# Shaping a nanobody against a YbjN domain

Target, a YbjN domain-containing protein from Paracoccaceae: MPAGHTAAETLDAGDPGVVAAVMQGNGYRAELAYEADGQAYIGSATQGLNFEVDFYFCTGGRDCKLMAFLASFTLDEDVPVAMADTWNQEHIFGRAFLGQEPDRIYIDHVVLTEGGLTRENLAYVLSSWNNVIVEFADAIGYR

Starting nanobody: QVQLVESGGGLVQPGRSLRLSCAASGYTFIFGIWAWYRQAPGKQRELVASILDDIMTSYADSVKGRFTISRDNGKNTVYLQMNSLKPEDTAVYYCNVNRRRYWGQGTQVTVSS

The predicted pose of the binder on its target:
């Protein structure tokens, strides 16, 4: 049984502090920070892989309507375009994409926070994210 | 190669309007988070407006009621309608997709007092 809450209770997942506390309660480092323009994000890591949670459509750094888990990996050589396609065709969790840098590949997962999430939902999101970015890192040869 | 190209900047008088456009090429952002940022001389870059499809929008307090972010349905383009311009709106305006990932080169907007 997940500790602490029933499936019917919702968290204010639009509050980055609430999300950070849930992450910490699930054993993740979760350091809430703000960009210079006030945009909130959480710095974190799992299995030696750094990631962040970015918050979008916020009011005063709170009441955010969407969050995105994001990790990036810099490889020793240019990333083949097919690498992201192959991952995306084979997986339903974790979207791979290339950026403007030729040797970096990204993976993200977006969660709508409008309406709230249960603590249990967020724990499943975290667990899934942990597994996916580890699998992704292995798949792209990051080590 | 992904590119974001801003257009529509210029010099205008206070109280007038401008419409900025940002077109993406090299990739189609069907469900991306598009945003406009601005940076005035000597200041840090700030978020002005953001949009996810036609579901969510967000605006900086300083532009609410004056600026409108929008995108064409199915097009790879985002717009910023800027009404009732003030001298403090003077800045380089940058198009952005997915926060830290894709940036344009910027377009200058100057509102002369």
């Amino acid at each position: 049984m997940p500790a602490g809450h029933t499936a019917a209770e919702t968290l204010d997942a639009g509050d980055p502090g609430v999300v950070a506390a849930v992450m910490q309660g699930n054993g993740y480092r979760a350091e809430l920070a703000y960009e210079a323009d006030g945009q909130a994000y959480i710095g974190s890591a799992t299995q030696g892989l750094n990631f962040e949670v970015d918050f979008y459509f916020c009011t005063g750094g709170r009441d955010c309507k969407l969050m995105a888990f994001l990790a990036s990996f810099t490889l020793d050589e240019d990333v083949p375009v097919a690498m992201a396609d192959t991952w995306n065709q084979e997986h339903i969790f974790g979207r791979a994409f290339l950026g403007q840098e030729p040797d970096r590949i990204y993976i993200d997962h977006v969660v709508l926070t409008e309406g709230g999430l249960t603590r249990e939902n967020l724990a499943y999101v975290l667990s899934s994210w942990n597994n996916v970015i580890v699998e992704f890192a292995d798949a792209i040869g990051y080590r | 190669q992904v590119q974001l190209v801003e257009s529509g900047g210029g010099l205008v008088q206070p109280g007038r309007s401008l419409r900025l456009s940002c077109a993406a090429s090299g990739y189609t952002f069907i469900f991306g988070i598009w945003a406009w940022y601005r940076q005035a001389p000597g200041k840090q870059r700030e978020l002005v407006a953001s949009i996810l499809d036609d579901i969510m929008t967000s605006y900086a307090d300083s532009v609410k009621g004056r600026f409108t972010i929008s995108r064409d349905n199915g097009k790879n383009t985002v717009y910023l309608q800027m009404n009732s311009l003030k001298p403090e709106d003077t800045a380089v305006y940058y198009c952005n997709v997915n926060r830290r990932r894709y940036w344009g080169q910027g377009t200058q907007v100057t509102v002369s007092s």

Numbering is sequential along each chain, not by an antibody scheme. The nanobody's CDR3 initially meets the target's acidic Glu35, Glu52 and Asp54, along with Phe97 through Gln100, while CDR1 and CDR2 gather around target Phe57. All structures and outcomes here come from computation, not experiment.

## 1. p.Met56Phe

Binder Met56, in CDR2, rests against target Phe57 and Lys65. Is the variant predicted to bind more tightly than the starting design?

Result: Yes, and it becomes the running best. Phenylalanine keeps both partners, its rigid ring perhaps fitting them better than flexible methionine.

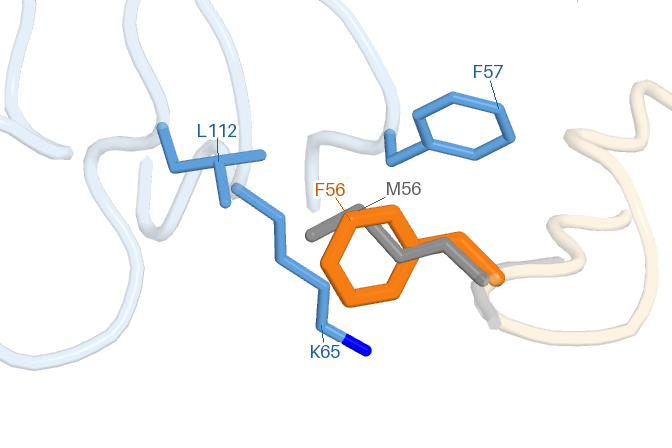
p.Met56Phe beside target Phe57, Lys65 and Leu112, with the old side chain gray, the new orange and the target blue. Throughout, dashed lines are the polar contacts of just the one model drawn; a bond that most other predictions lack is treated as absent in the text.

## 2. p.Ile33Val

In CDR1, binder Ile33 touches target Tyr56, Phe57 and Leu66. Would valine be a gain or a loss?

Result: Neither, by prediction, so Ile33 stays. Valine reaches only the two aromatics, suggesting that the Leu66 contact is dispensable here.

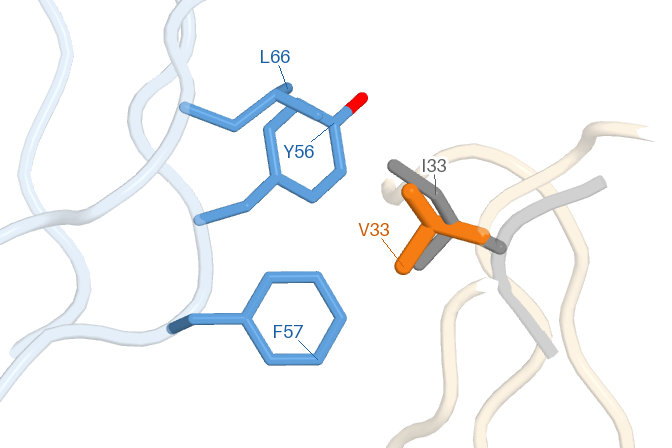
p.Ile33Val with target Tyr56, Phe57 and Leu66.

## 3. p.Ile33Leu

What is the verdict on leucine at that same position?

Result: Unfavorable, with weaker predicted binding. Leucine keeps the same partners as valine, but the pose shifts: binder Tyr37 loses target Gln39, and binder Glu46 nears the like-charged target Asp37. The position may prefer the beta-branching that isoleucine and valine share.

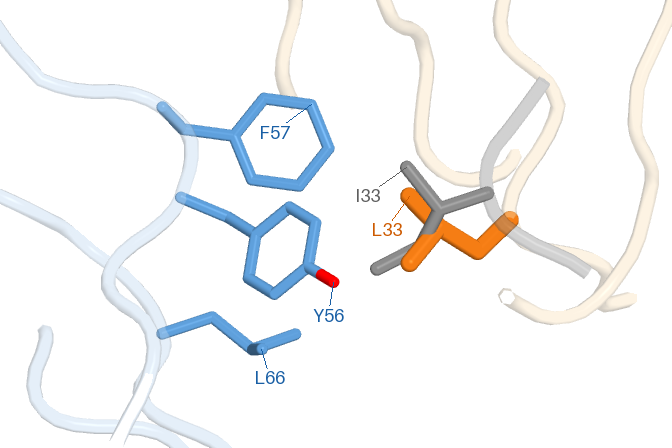
p.Ile33Leu with target Tyr56, Phe57 and Leu66.

## 4. p.Thr57Val

Binder Thr57, in CDR2, only grazes target Phe57. Does valine impair binding?

Result: No, predicted binding is preserved, and the running best stands. Valine is equally peripheral, which probably explains why the hydroxyl is not missed.

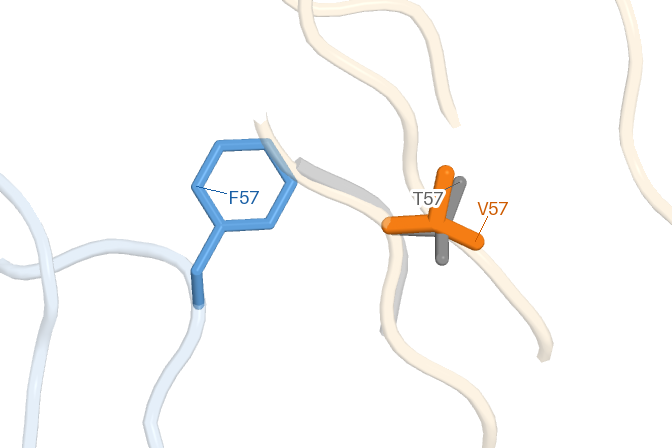
p.Thr57Val near target Phe57.

## 5. p.Ile30Pro

Binder Ile30, in CDR1, has no lasting target contact. Does the proline variant bind more tightly?

Result: No, computed binding is essentially unchanged, and Ile30 stays. Proline makes no steady contact either, and new packing elsewhere, including binder Tyr27 on target Phe97, brings no clear benefit.

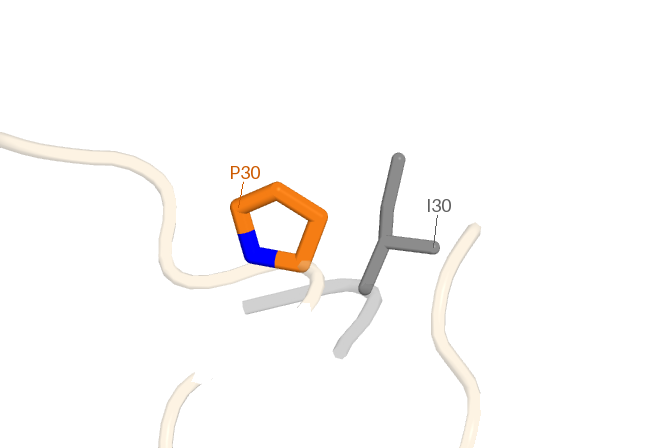
p.Ile30Pro, with no target residue close enough to draw.

## 6. p.Ile51Phe, p.Ser58Pro and p.Arg101Leu

In CDR2, binder Ile51 brushes target Phe57 and Ser58 lies against it. CDR3's Arg101 contacts target Leu70, Phe97 and Tyr106. Together, are these mutations a gain or a loss?

Result: A large predicted loss. No reliable pose emerges, so contacts cannot explain it. Proline could distort the backbone, but no single mutation can be blamed.

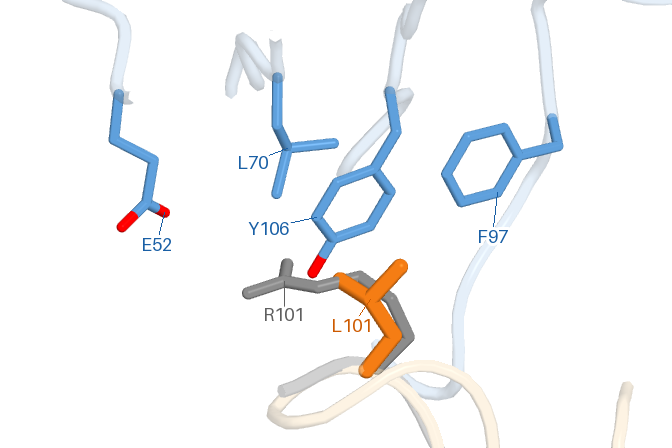
p.Arg101Leu with target Glu52, Leu70, Phe97 and Tyr106.

## 7. p.Leu52Val, p.Phe56Tyr and p.Tyr102Trp

Binder Leu52 touches target Phe57, and Phe56 touches Phe57 and Lys65. Binder Tyr102 lies along target Phe97 through Gln100, hydrogen-bonding to the Leu98 backbone. What is the verdict?

Result: Unfavorable, with much weaker predicted binding. Valine retains Phe57, and the new tyrosine adds target Leu66 and a hydrogen bond to Glu114. Tryptophan keeps the packing but loses the backbone bond. Extra contacts evidently guarantee nothing, though the cause remains unresolved.

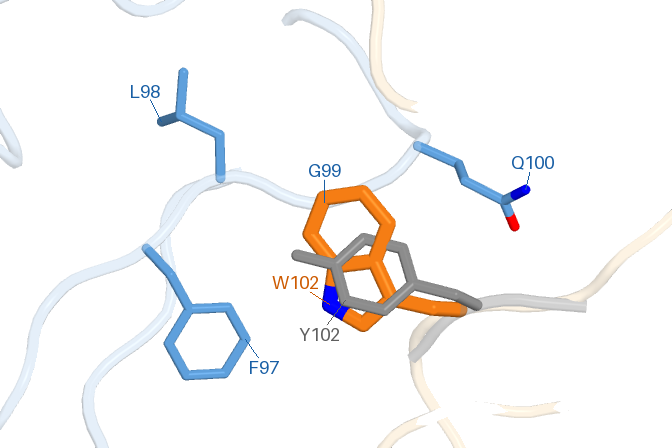
p.Tyr102Trp with target Phe97, Leu98, Gly99 and Gln100.

## 8. p.Asn98Leu

Binder Asn98, in CDR3, just skims target Tyr56 and Arg95. Does leucine impair binding?

Result: No, modelled binding holds steady, and the mutation is not kept. Leucine reaches target Phe97, but binder Arg101 loses that contact and binder Leu47 loses its backbone bond to target Asp37. These changes may cancel.

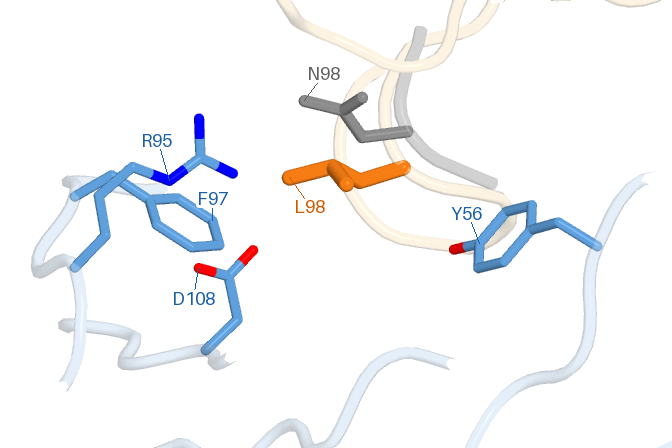
p.Asn98Leu with target Tyr56, Arg95, Phe97 and Asp108.

## 9. p.Phe29Val, p.Leu52Phe and p.Tyr102Asn

Binder Phe29, in CDR1, lacks a steady partner, Leu52 touches target Phe57, and Tyr102 covers target Phe97 through Gln100. Does this variant bind more tightly?

Result: Yes, by prediction, and all three mutations carry forward. The pose shifts. Val29 meets target Arg95 and Phe97, Phe52 spreads across Phe57, Leu66, Val110 and Leu112, and Asn102 hydrogen-bonds to the Gln100 backbone. Binder Val2 also gains a backbone bond to target Gly99. Broader hydrophobic burial plausibly helps, but the credit cannot be divided.

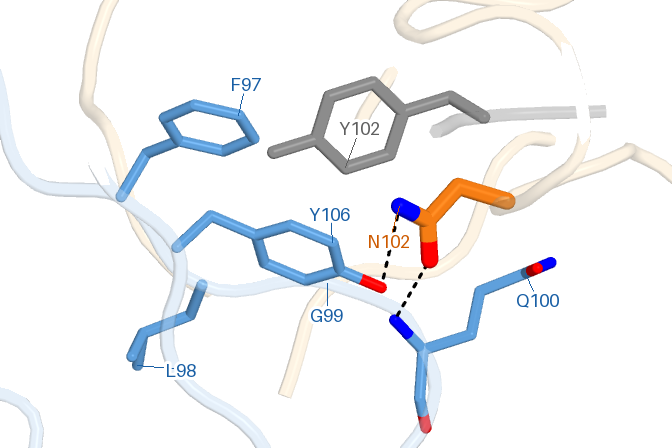
p.Tyr102Asn with target Phe97 through Gln100 and Tyr106.

## 10. p.Tyr27Phe

Binder Tyr27, in CDR1, now contacts target Val81, Asp85, Phe97 and Leu98, hydrogen-bonding to Asp85. Would removing its hydroxyl be a gain or a loss?

Result: A predicted loss. Phenylalanine retains only Phe97, and binder Ile30 and Phe31 lose contacts too. The hydroxyl may help seat the whole loop.

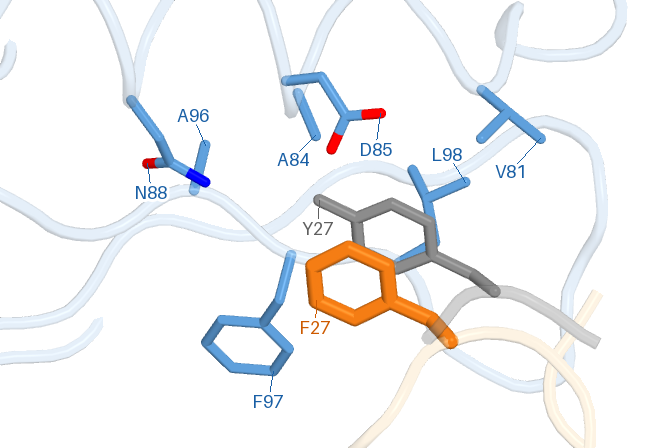
p.Tyr27Phe with target residues including Val81, Asp85, Phe97 and Leu98.

## 11. p.Asn102Gln

Binder Asn102 hydrogen-bonds to the backbone of target Gln100. What is the verdict on a longer amide?

Result: Unfavorable, as predicted binding weakens. Glutamine leans on target Gly99 and Gln100 without that bond, probably because its extra carbon misplaces the amide.

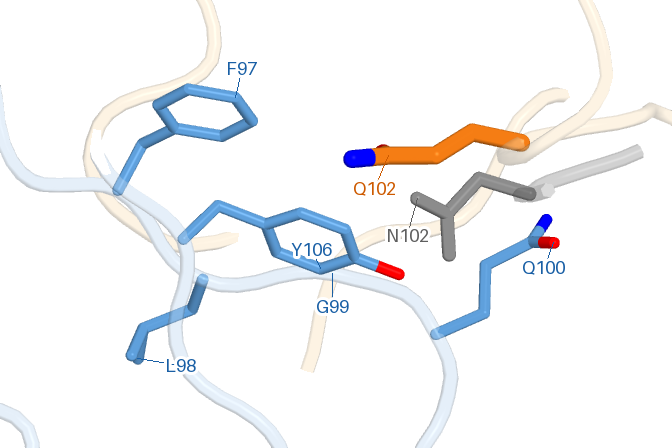
p.Asn102Gln with target Phe97 through Gln100 and Tyr106.

## 12. p.Asn98Leu

In the current pose, binder Asn98 rests on target Phe97. Does leucine impair binding in this setting?

Result: Not at all; predicted binding is enhanced, giving a new running best. Leucine nestles among target Leu70, Phe97 and Tyr106. The shifted pose apparently offers a greasy patch that it could not fully reach in variant 8.

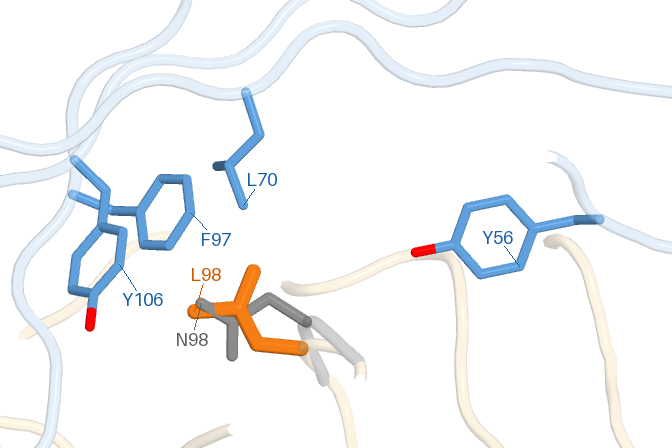
p.Asn98Leu with target Tyr56, Leu70, Phe97 and Tyr106.

## 13. p.Val29Leu

Binder Val29 sits against target Arg95 and Phe97. Does the leucine variant bind more tightly?

Result: No, computed binding is weaker. Leucine holds no steady contact, like phenylalanine in the earlier pose, suggesting that this spot suits a compact side chain.

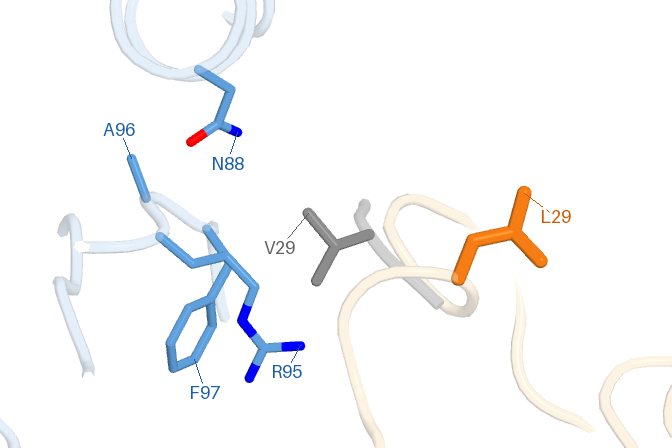
p.Val29Leu with target Asn88, Arg95, Ala96 and Phe97.

## 14. p.Asn102Thr

Binder Asn102 both touches target Gln100 and bonds to its backbone. Would threonine be a gain or a loss?

Result: A large predicted loss. Threonine hardly reaches Gln100, the pose shifts, and binder Val29 loses both partners. With glutamine also falling short, asparagine's precise geometry seems to matter.

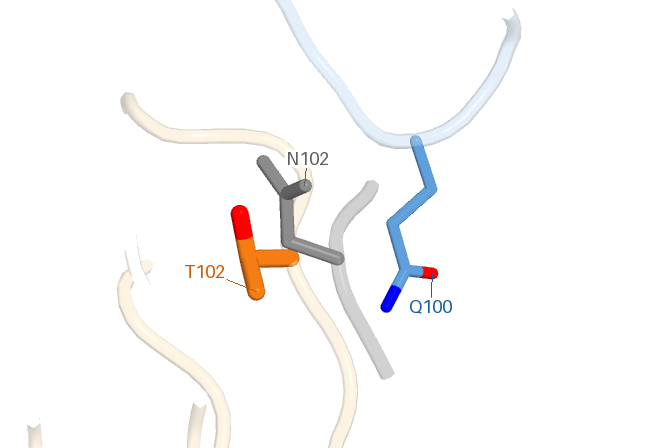
p.Asn102Thr near target Gln100, with the old binder laid onto the new pose.

## 15. p.Tyr27Glu

In the running best, binder Tyr27 lies against target Val81. What is the verdict on glutamate?

Result: Unfavorable, with far weaker predicted binding. Glutamate still touches Val81, but binder Val29 loses target Arg95. Losing the ring and placing a negative charge near target Asp85 could both contribute.

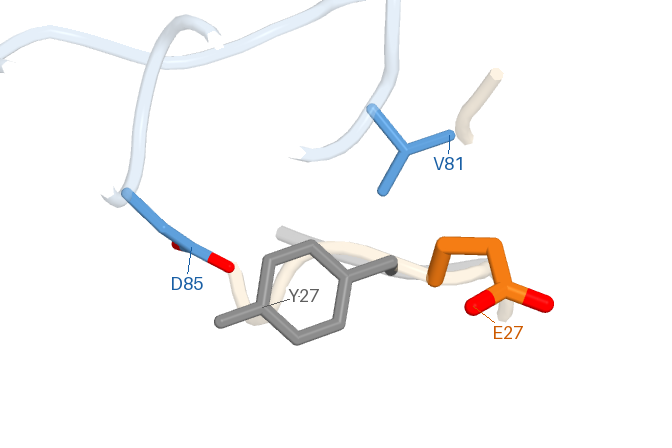
p.Tyr27Glu with target Val81 and Asp85.

## What the target wants

Variant 12 is the overall best, predicted to bind far better than the start. It carries p.Phe29Val, p.Leu52Phe, p.Met56Phe, p.Asn98Leu and p.Tyr102Asn.

Final sequence: QVQLVESGGGLVQPGRSLRLSCAASGYTVIFGIWAWYRQAPGKQRELVASIFDDIFTSYADSVKGRFTISRDNGKNTVYLQMNSLKPEDTAVYYCNVLRRRNWGQGTQVTVSS

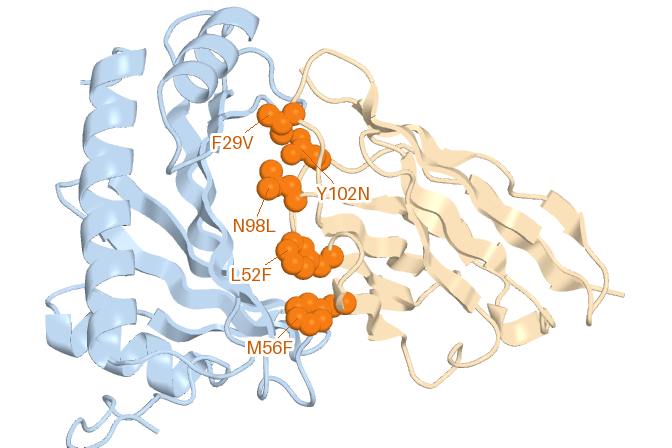
The final complex, with the target pale blue, the binder pale orange and changed side chains as orange spheres.

The predictions favor covering two hydrophobic patches. Around target Phe57 and Leu66, they favor aromatic binder Phe52 and Phe56, with a beta-branched residue at 33. Around target Phe97, they favor compact binder Val29 and, in the final pose, Leu98. Phe52's own contribution was never isolated.

Polar contacts complete the modelled interface. Binder Arg99 and Arg100, never mutated, form salt bridges within the target's Glu35, Glu52 and Asp54 cluster, joined by Arg101 at Glu52. Binder Asn102 bonds to the target's Gln100 backbone, and tyrosine is preferred at binder position 27.

The predictions disfavor leucine at binder position 29 or 33, phenylalanine or glutamate at 27, and glutamine or threonine at 102.